# Substitutions in a minibinder against a Variovorax Omp19 domain protein

The target is an alkaline proteinase inhibitor/outer membrane lipoprotein Omp19 domain-containing protein from Variovorax.

Target sequence, possibly a single domain: MTRSLWRAAACAGALATAMATGPAAAQAGEGLEGDWKARLTIKSGRQFDADLQLQATGGTWRTILQSTGDACIGIPTPMQWRRLDSGDYELHFQGSKALTGCRDNVITFQRIDATTLKGRSDAGVEIVLTRR

Starting minibinder, 93 residues: SEEERKAKEFLEDYADGVKEIFEELEEELKDPKGDKAEIVRKAMRKLEALFEESMKKLEESKDFSPKMKEKIRENLEKLHKYKMINLKELLAQ

This is the structural model for those sequences.
């Protein structure tokens, strides 16, 4: 519903146009749907990019590192996500569903601003997600 | 089980072969002595040869039940498919 009921907006009255919604506040609670780019930085400082496409019910992760021989990197990897009570987002990278022998990772991401999330894996990989 | 251990070894051996091909590719791309596209095509040929060799070895093996062979085959096919896609994307750059 792109239309909230308008207590702060009014047709004939002051149905609460603007106030209804601090629409920014309501929109700030929306999920992560859309296309994102990721920048990963490993402990050595080496960086990689990744594509992340999210839908309401999951998504697909893929590291853009076509020259790697690692079986679990550079392949399309299913993932799921949910918003936590803290306001952070939990992303579950389901490597085990991409290829036998690959592991899953669960990483919590903090929203930095409207277009940016930041997380860190248990292995110390820093990941910055930016909306495309 | 012993069958599961051997299956893990088979998959690891295949993955190591893939890794070696890509390590060579990465080194060659750092200091290309020729056409980047030919460097990538060479890696593609090596990857195809490794896949065909590994599939033949799997099918001829006496170590695995038919059910386990199917699981190993599926894994080899998926890895080969995705790594070949990676190489084709490199060519398109």
């Amino acid at each position: 519903m792109t239309r909230s009921l308008w207590r702060a907006a009014a047709c004939a009255g002051a149905l609460a146009t603007a106030m209804a919604t601090g629409p920014a506040a309501a929109q700030a609670g929306e999920g992560l749907e859309g296309d994102w780019k990721a920048r990963l930085t490993i402990k050595s400082g080496r960086q990689f990019d990744a594509d992340l496409q999210l839908q309401a019910t999951g998504g697909t992760w893929r590291t853009i590192l076509q020259s790697t021989g690692d079986a679990c990197i550079g392949i399309p990897t299913p993932m799921q996500w949910r918003r936590l009570d803290s306001g952070d987002y939990e992303l579950h990278f389901q490597g085990s569903k991409a290829l036998t022998g690959c592991r899953d990772n669960v990483i919590t991401f903090q929203r930095i601003d409207a277009t940016t999330l930041k997380g860190r894996s248990d292995a110390g990989v820093e990941i910055v997600l930016t909306r495309r | 089980s012993e069958e599961e251990r051997k299956a893990k070894e088979f998959l690891e051996d295949y993955a190591d072969g893939v890794k070696e091909i890509f390590e060579e590719l990465e080194e060659e791309l750092k200091d290309p002595k020729g056409d980047k596209a030919e460097i990538v095509r060479k890696a593609m040929r090596k990857l195809e040869a490794l896949f065909e060799e590994s599939m033949k070895k799997l099918e001829e093996s006496k170590d695995f039940s038919p059910k386990m062979k199917e699981k190993i085959r599926e894994n080899l096919e998926k890895l080969h498919k995705y790594k070949m896609i990676n190489l084709k994307e490199l060519l398109a750059q």

The site is mostly loop, covering much of target I64 to P76, plus target L99 and T100. Target R62 lies on a strand and target A98 in a helix. The binder faces this surface with helices 1 and 3. Residues not marked as the target's are the binder's.

All structures and binding outcomes here are computed, not measured. Each mutant is made from, and compared with, the working design, meaning the best so far.

## K to L at position 83

What does leucine do at this helix 3 position?

Prediction: Computed binding goes down. K83 hydrogen-bonds to the backbone of target T68, D70 and I73, which a leucine side chain cannot do. The mutant has no reliable placement on the target.

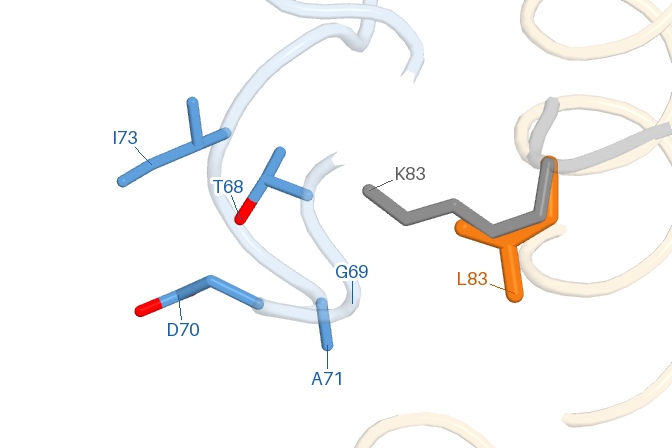
K to L at position 83, overlaid on the earlier pose near target T68, D70 and I73, with the old side chain gray, the new one orange and target residues blue. The close-ups each come from a single predicted structure, whose polar contacts are dashed; the discussion ignores those that don't recur across predictions.

## V to I at position 18

How does an extra carbon here on helix 1 fare?

Prediction: Computed binding is essentially unchanged, and V18 stays. Isoleucine rests against target G69, which valine only grazes. Elsewhere, Q93 gains contact with target L65 while N86 loses target Q66, perhaps an even trade.

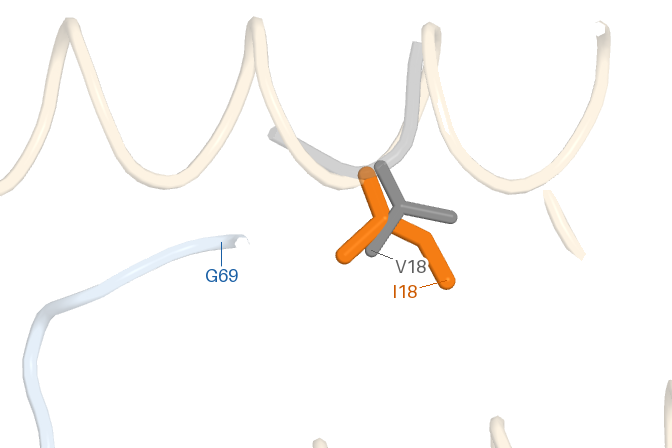
V to I at position 18, beside target G69.

## N to H at position 75 and K to R at position 78

What follows from this pair on helix 3?

Prediction: The pair is computed to be unfavorable. N75 hydrogen-bonds to target T100, while K78 bonds to the backbone of target A98 and lies against target L99. The mutant's pose is uncertain, and neither substitution can be blamed alone.

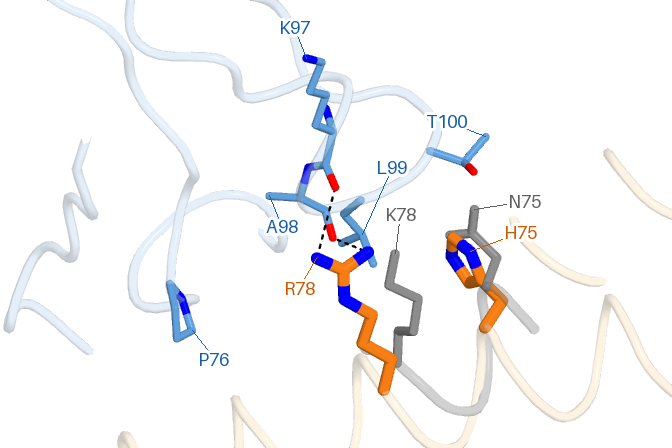
N to H at position 75 and K to R at position 78, near target A98, L99 and T100.

## K to Q at position 83

Can a neutral hydrogen-bond donor stand in for lysine?

Prediction: Predicted affinity is lower, and no dependable pose emerges. Glutamine is shorter and uncharged, suggesting that the target loop's backbone carbonyls prefer lysine's reach and positive tip.

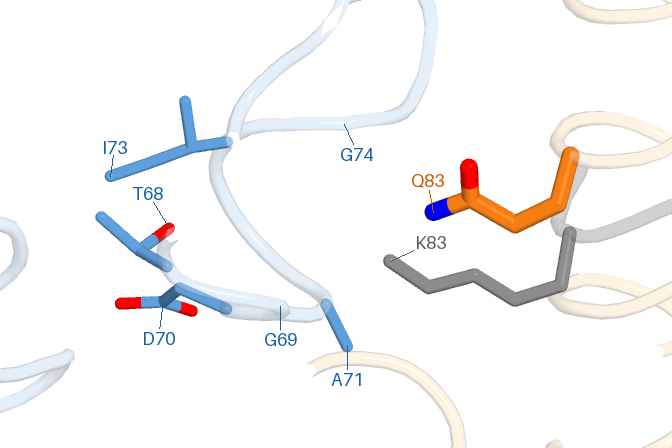
K to Q at position 83, near target T68, D70 and I73.

## L to F at position 25

How does an aromatic ring here on helix 1 fare?

Prediction: The calculation favors it, and F25 joins the working design. Leucine makes no consistent target contact, whereas phenylalanine reaches target S67. Neighboring E26 gains a hydrogen bond to that serine and L90 meets target L65, although N86 loses target Q66. The larger ring plausibly helps seat the loop.

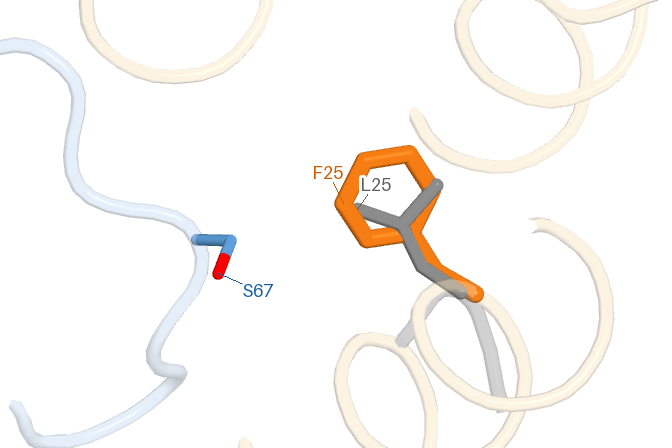
L to F at position 25 beside target S67, with the old binder overlaid on the new pose.

## L to R at position 11

What happens when this helix 1 side chain becomes charged?

Prediction: Predicted affinity is much higher, and R11 is carried forward. Leucine lies against target T100, which arginine only brushes in this model, so the contacts do not explain the gain.

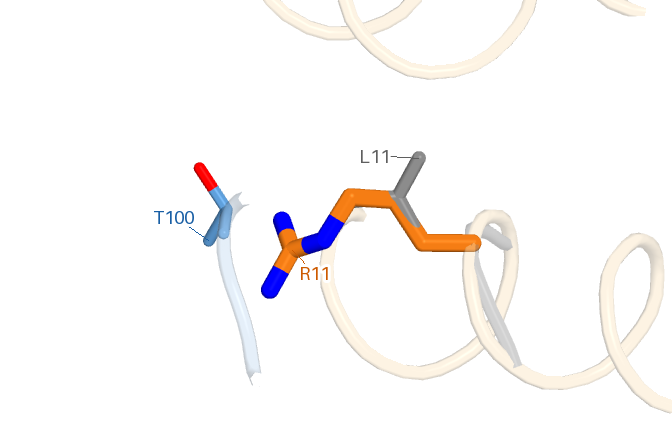
L to R at position 11, beside target T100.

## N to R at position 86

What does arginine do here on helix 3?

Prediction: Computed binding goes down sharply. N86 lightly touches target R62, Q66, I73 and G74. Arginine settles against target Q66, but F22, F25 and E26 each lose an interaction with target S67. Its bulk, or its charge near target R62, may disturb the fit.

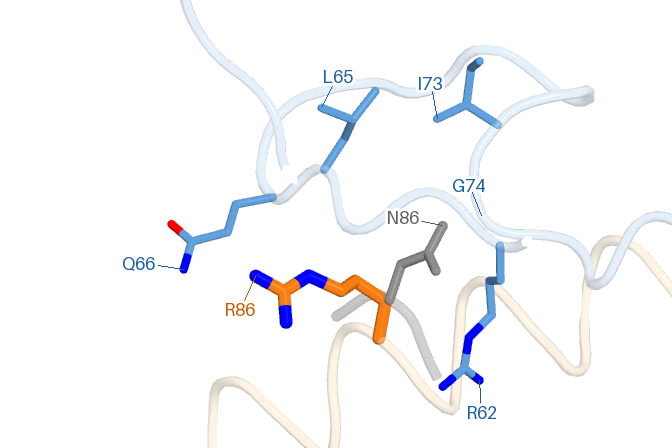
N to R at position 86, near target R62 and Q66.

## Y to F at position 82 and L to K at position 90

How does helix 3 respond to losing a hydroxyl and gaining a charge?

Prediction: The calculation strongly disfavors this mutant. F82 keeps tyrosine's contacts with target I75 and P76. K90 exchanges leucine's packing against target L65 and S67 for a hydrogen bond to target Q66, and K78 and K83 also lose some packing. Position 90 looks the likelier cause, but the pair cannot establish that.

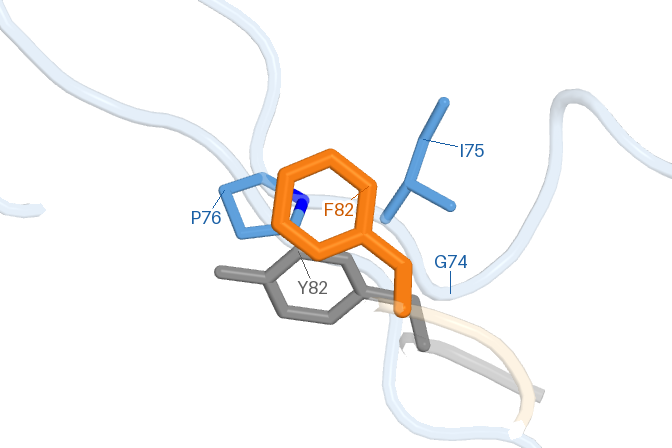
Y to F at position 82, beside target I75 and P76.

## K to R at position 19 and N to Y at position 75

What comes of changing both interface helices at once?

Prediction: Computed binding goes up, and the working design takes both substitutions. In this background N75 rests against target L99, while Y75 covers target T100 too. R19 touches target G69 less than lysine does, and K78 loses target I75. The ring's broader coverage may be responsible, though its effect is not isolated.

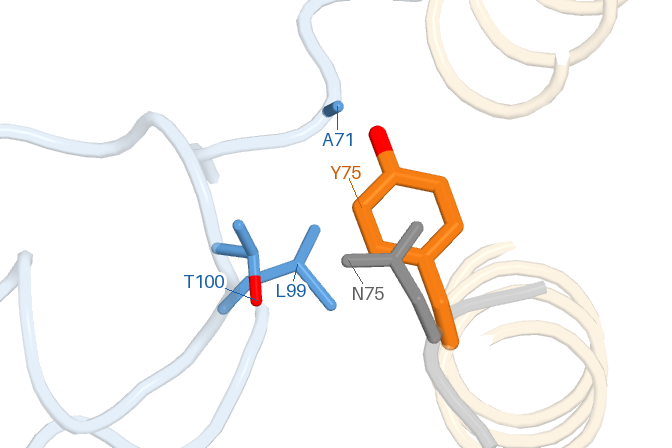
N to Y at position 75, beside target L99 and T100.

## K to H at position 83

Can an imidazole ring take lysine's place?

Prediction: Predicted affinity is much lower. Histidine touches target I73 but makes none of lysine's backbone hydrogen bonds. The binder shifts, and F22 loses target T68 and G69. New contacts, including a salt bridge from E26 to target R46, apparently do not compensate.

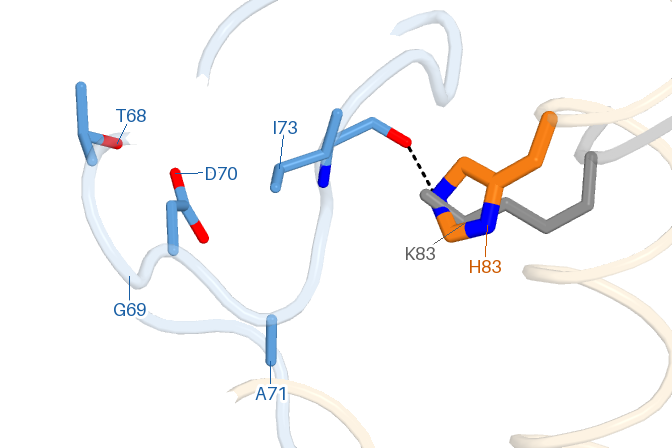
K to H at position 83, near target T68, D70 and I73.

## G to A at position 34

Does a methyl group in a binder loop matter?

Prediction: Predicted affinity is about the same, so G34 remains. Neither residue consistently touches the target. Elsewhere, E26 pairs with target R46 and N86 meets target Q66, without evident benefit.

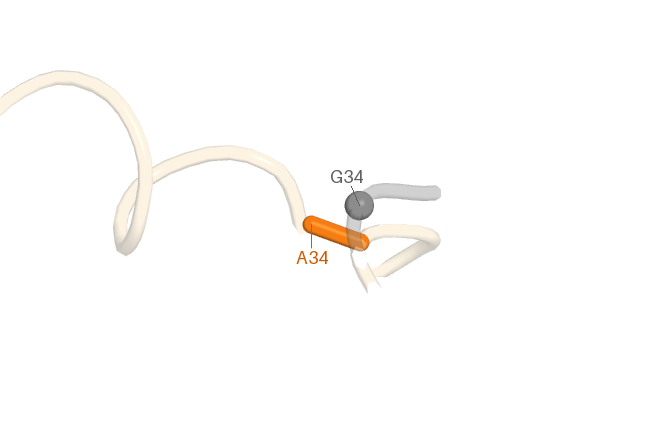
G to A at position 34, with no target residue near enough to draw.

## L to E at position 90

How does an acid fare toward the end of helix 3?

Prediction: It is computed to be strongly unfavorable. Glutamate hydrogen-bonds to target S67 but gives up leucine's contact with target L65, while E26 loses its hold on target S67. Together with the earlier lysine mutant, this suggests that nonpolar packing is worth more here than a hydrogen bond.

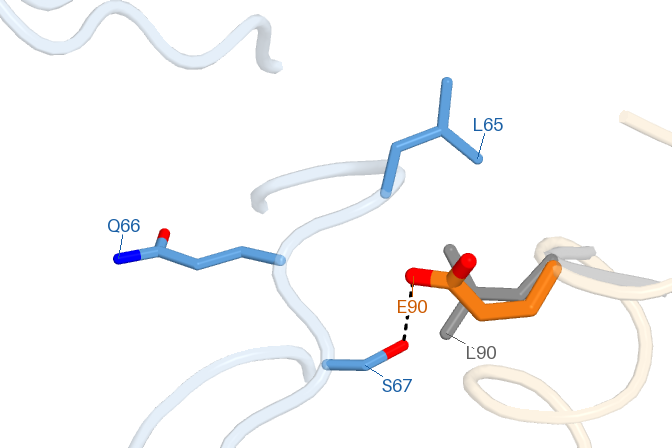
L to E at position 90, near target L65, Q66 and S67.

## Y to L at position 75 and Q to V at position 93

What do aliphatic side chains do on helix 3 and at the chain's end?

Prediction: Computed binding goes down steeply. In the working design, Y75 covers target L99 and T100, and Q93 touches target L65. The smaller replacements may fall short of these partners, but the mutant cannot be placed reliably and the two effects are inseparable.

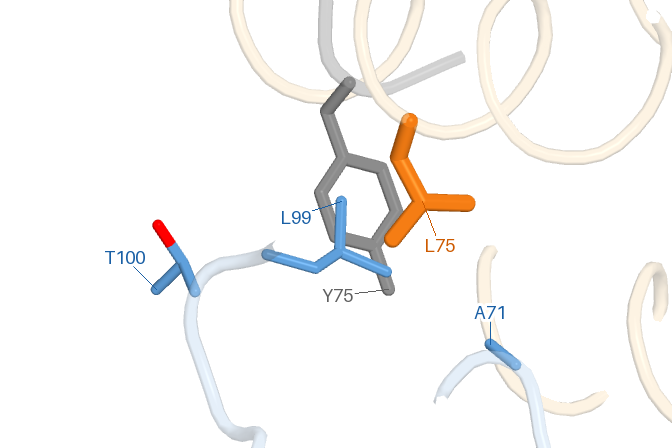
Y to L at position 75, near target L99 and T100.

## K to Y at position 83 and I to W at position 85

What is the effect of two new aromatics on helix 3?

Prediction: The pair is heavily disfavored by the calculation, with no trustworthy pose. I85 only skims target R62, whereas K83 bonds to the target loop's backbone. Given the other position 83 mutants, losing lysine could suffice, though tryptophan may contribute.

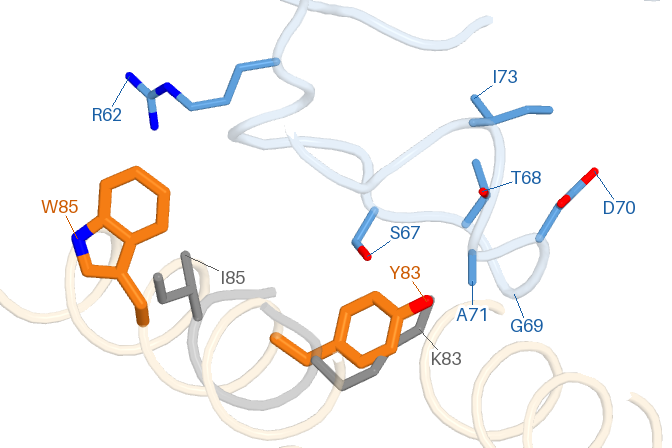
K to Y at position 83 and I to W at position 85, near target R62, T68, D70 and I73.

## K to W at position 78

How does tryptophan compare with this helix 3 lysine?

Prediction: Predicted affinity is far lower, and the binder's placement becomes uncertain. Lysine offers a flexible stem to target L99 and a hydrogen bond to the backbone of target A98. A rigid indole probably cannot do both.

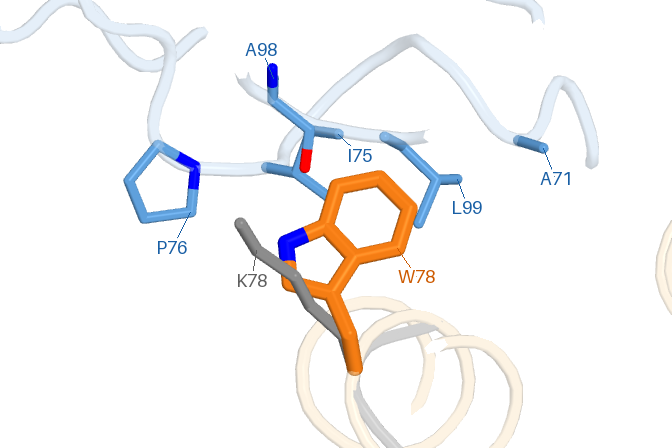
K to W at position 78, overlaid on the earlier pose near target A98 and L99.

## N to H at position 86

What happens when this helix 3 amide becomes a polar ring?

Prediction: The substitution is computed to be unfavorable. In the working design, N86 hydrogen-bonds to target R62. Histidine bonds instead to the backbone of target L65 and Q66, while L90 loses target L65 and S67, and F22 loses target S67. As with arginine, a larger residue seems to disrupt other packing.

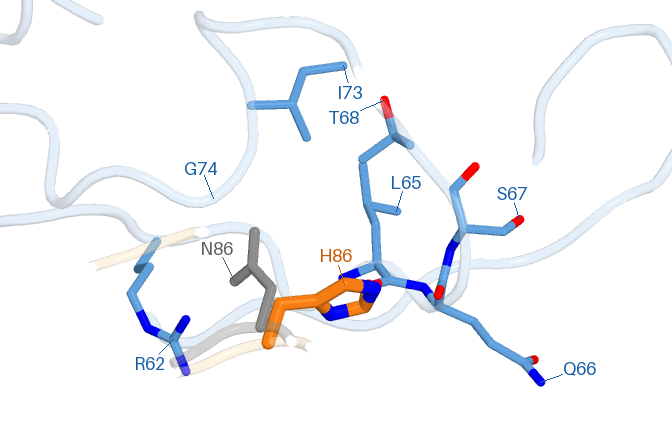
N to H at position 86, near target R62, L65 and Q66.

## The resulting design

The best design carries L to R at position 11, K to R at position 19, L to F at position 25 and N to Y at position 75. Its predicted affinity is much higher than the starting design's, and its interface is modelled with confidence.

Final sequence: SEEERKAKEFREDYADGVREIFEEFEEELKDPKGDKAEIVRKAMRKLEALFEESMKKLEESKDFSPKMKEKIREYLEKLHKYKMINLKELLAQ

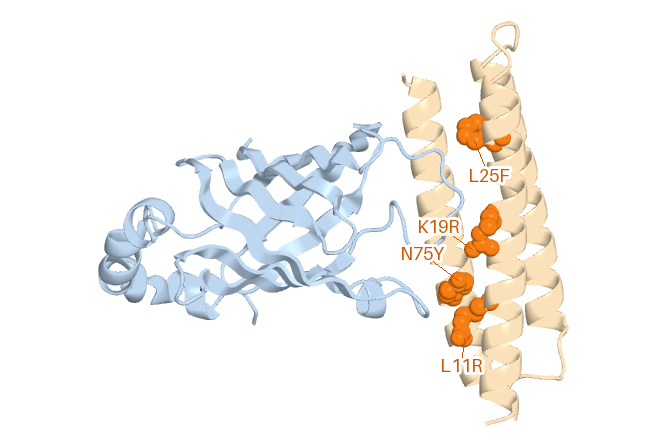
The final complex, with the target pale blue, the binder pale orange and side chains that differ from the start as orange spheres.

## What this target wants from a binder

The predictions favor lysines that hydrogen-bond to target backbone: K83 at target T68, D70 and I73, and K78 at target A98.

Around them, they favor aromatic and nonpolar packing: F22 and F25 near target S67, Y75 over target L99 and T100, L79 against target A71, Y82 on target I75 and P76, and L90 at target L65. Polar residues complete the interface, with E26 bonding to target S67 and compact N86 and acidic E89 engaging target R62. Arginine is strongly preferred to leucine at position 11, for reasons the contacts leave open.

The calculations argue against replacing K83, putting tryptophan at position 78, enlarging N86 or placing a charge at position 90, even when the new side chain makes a contact of its own.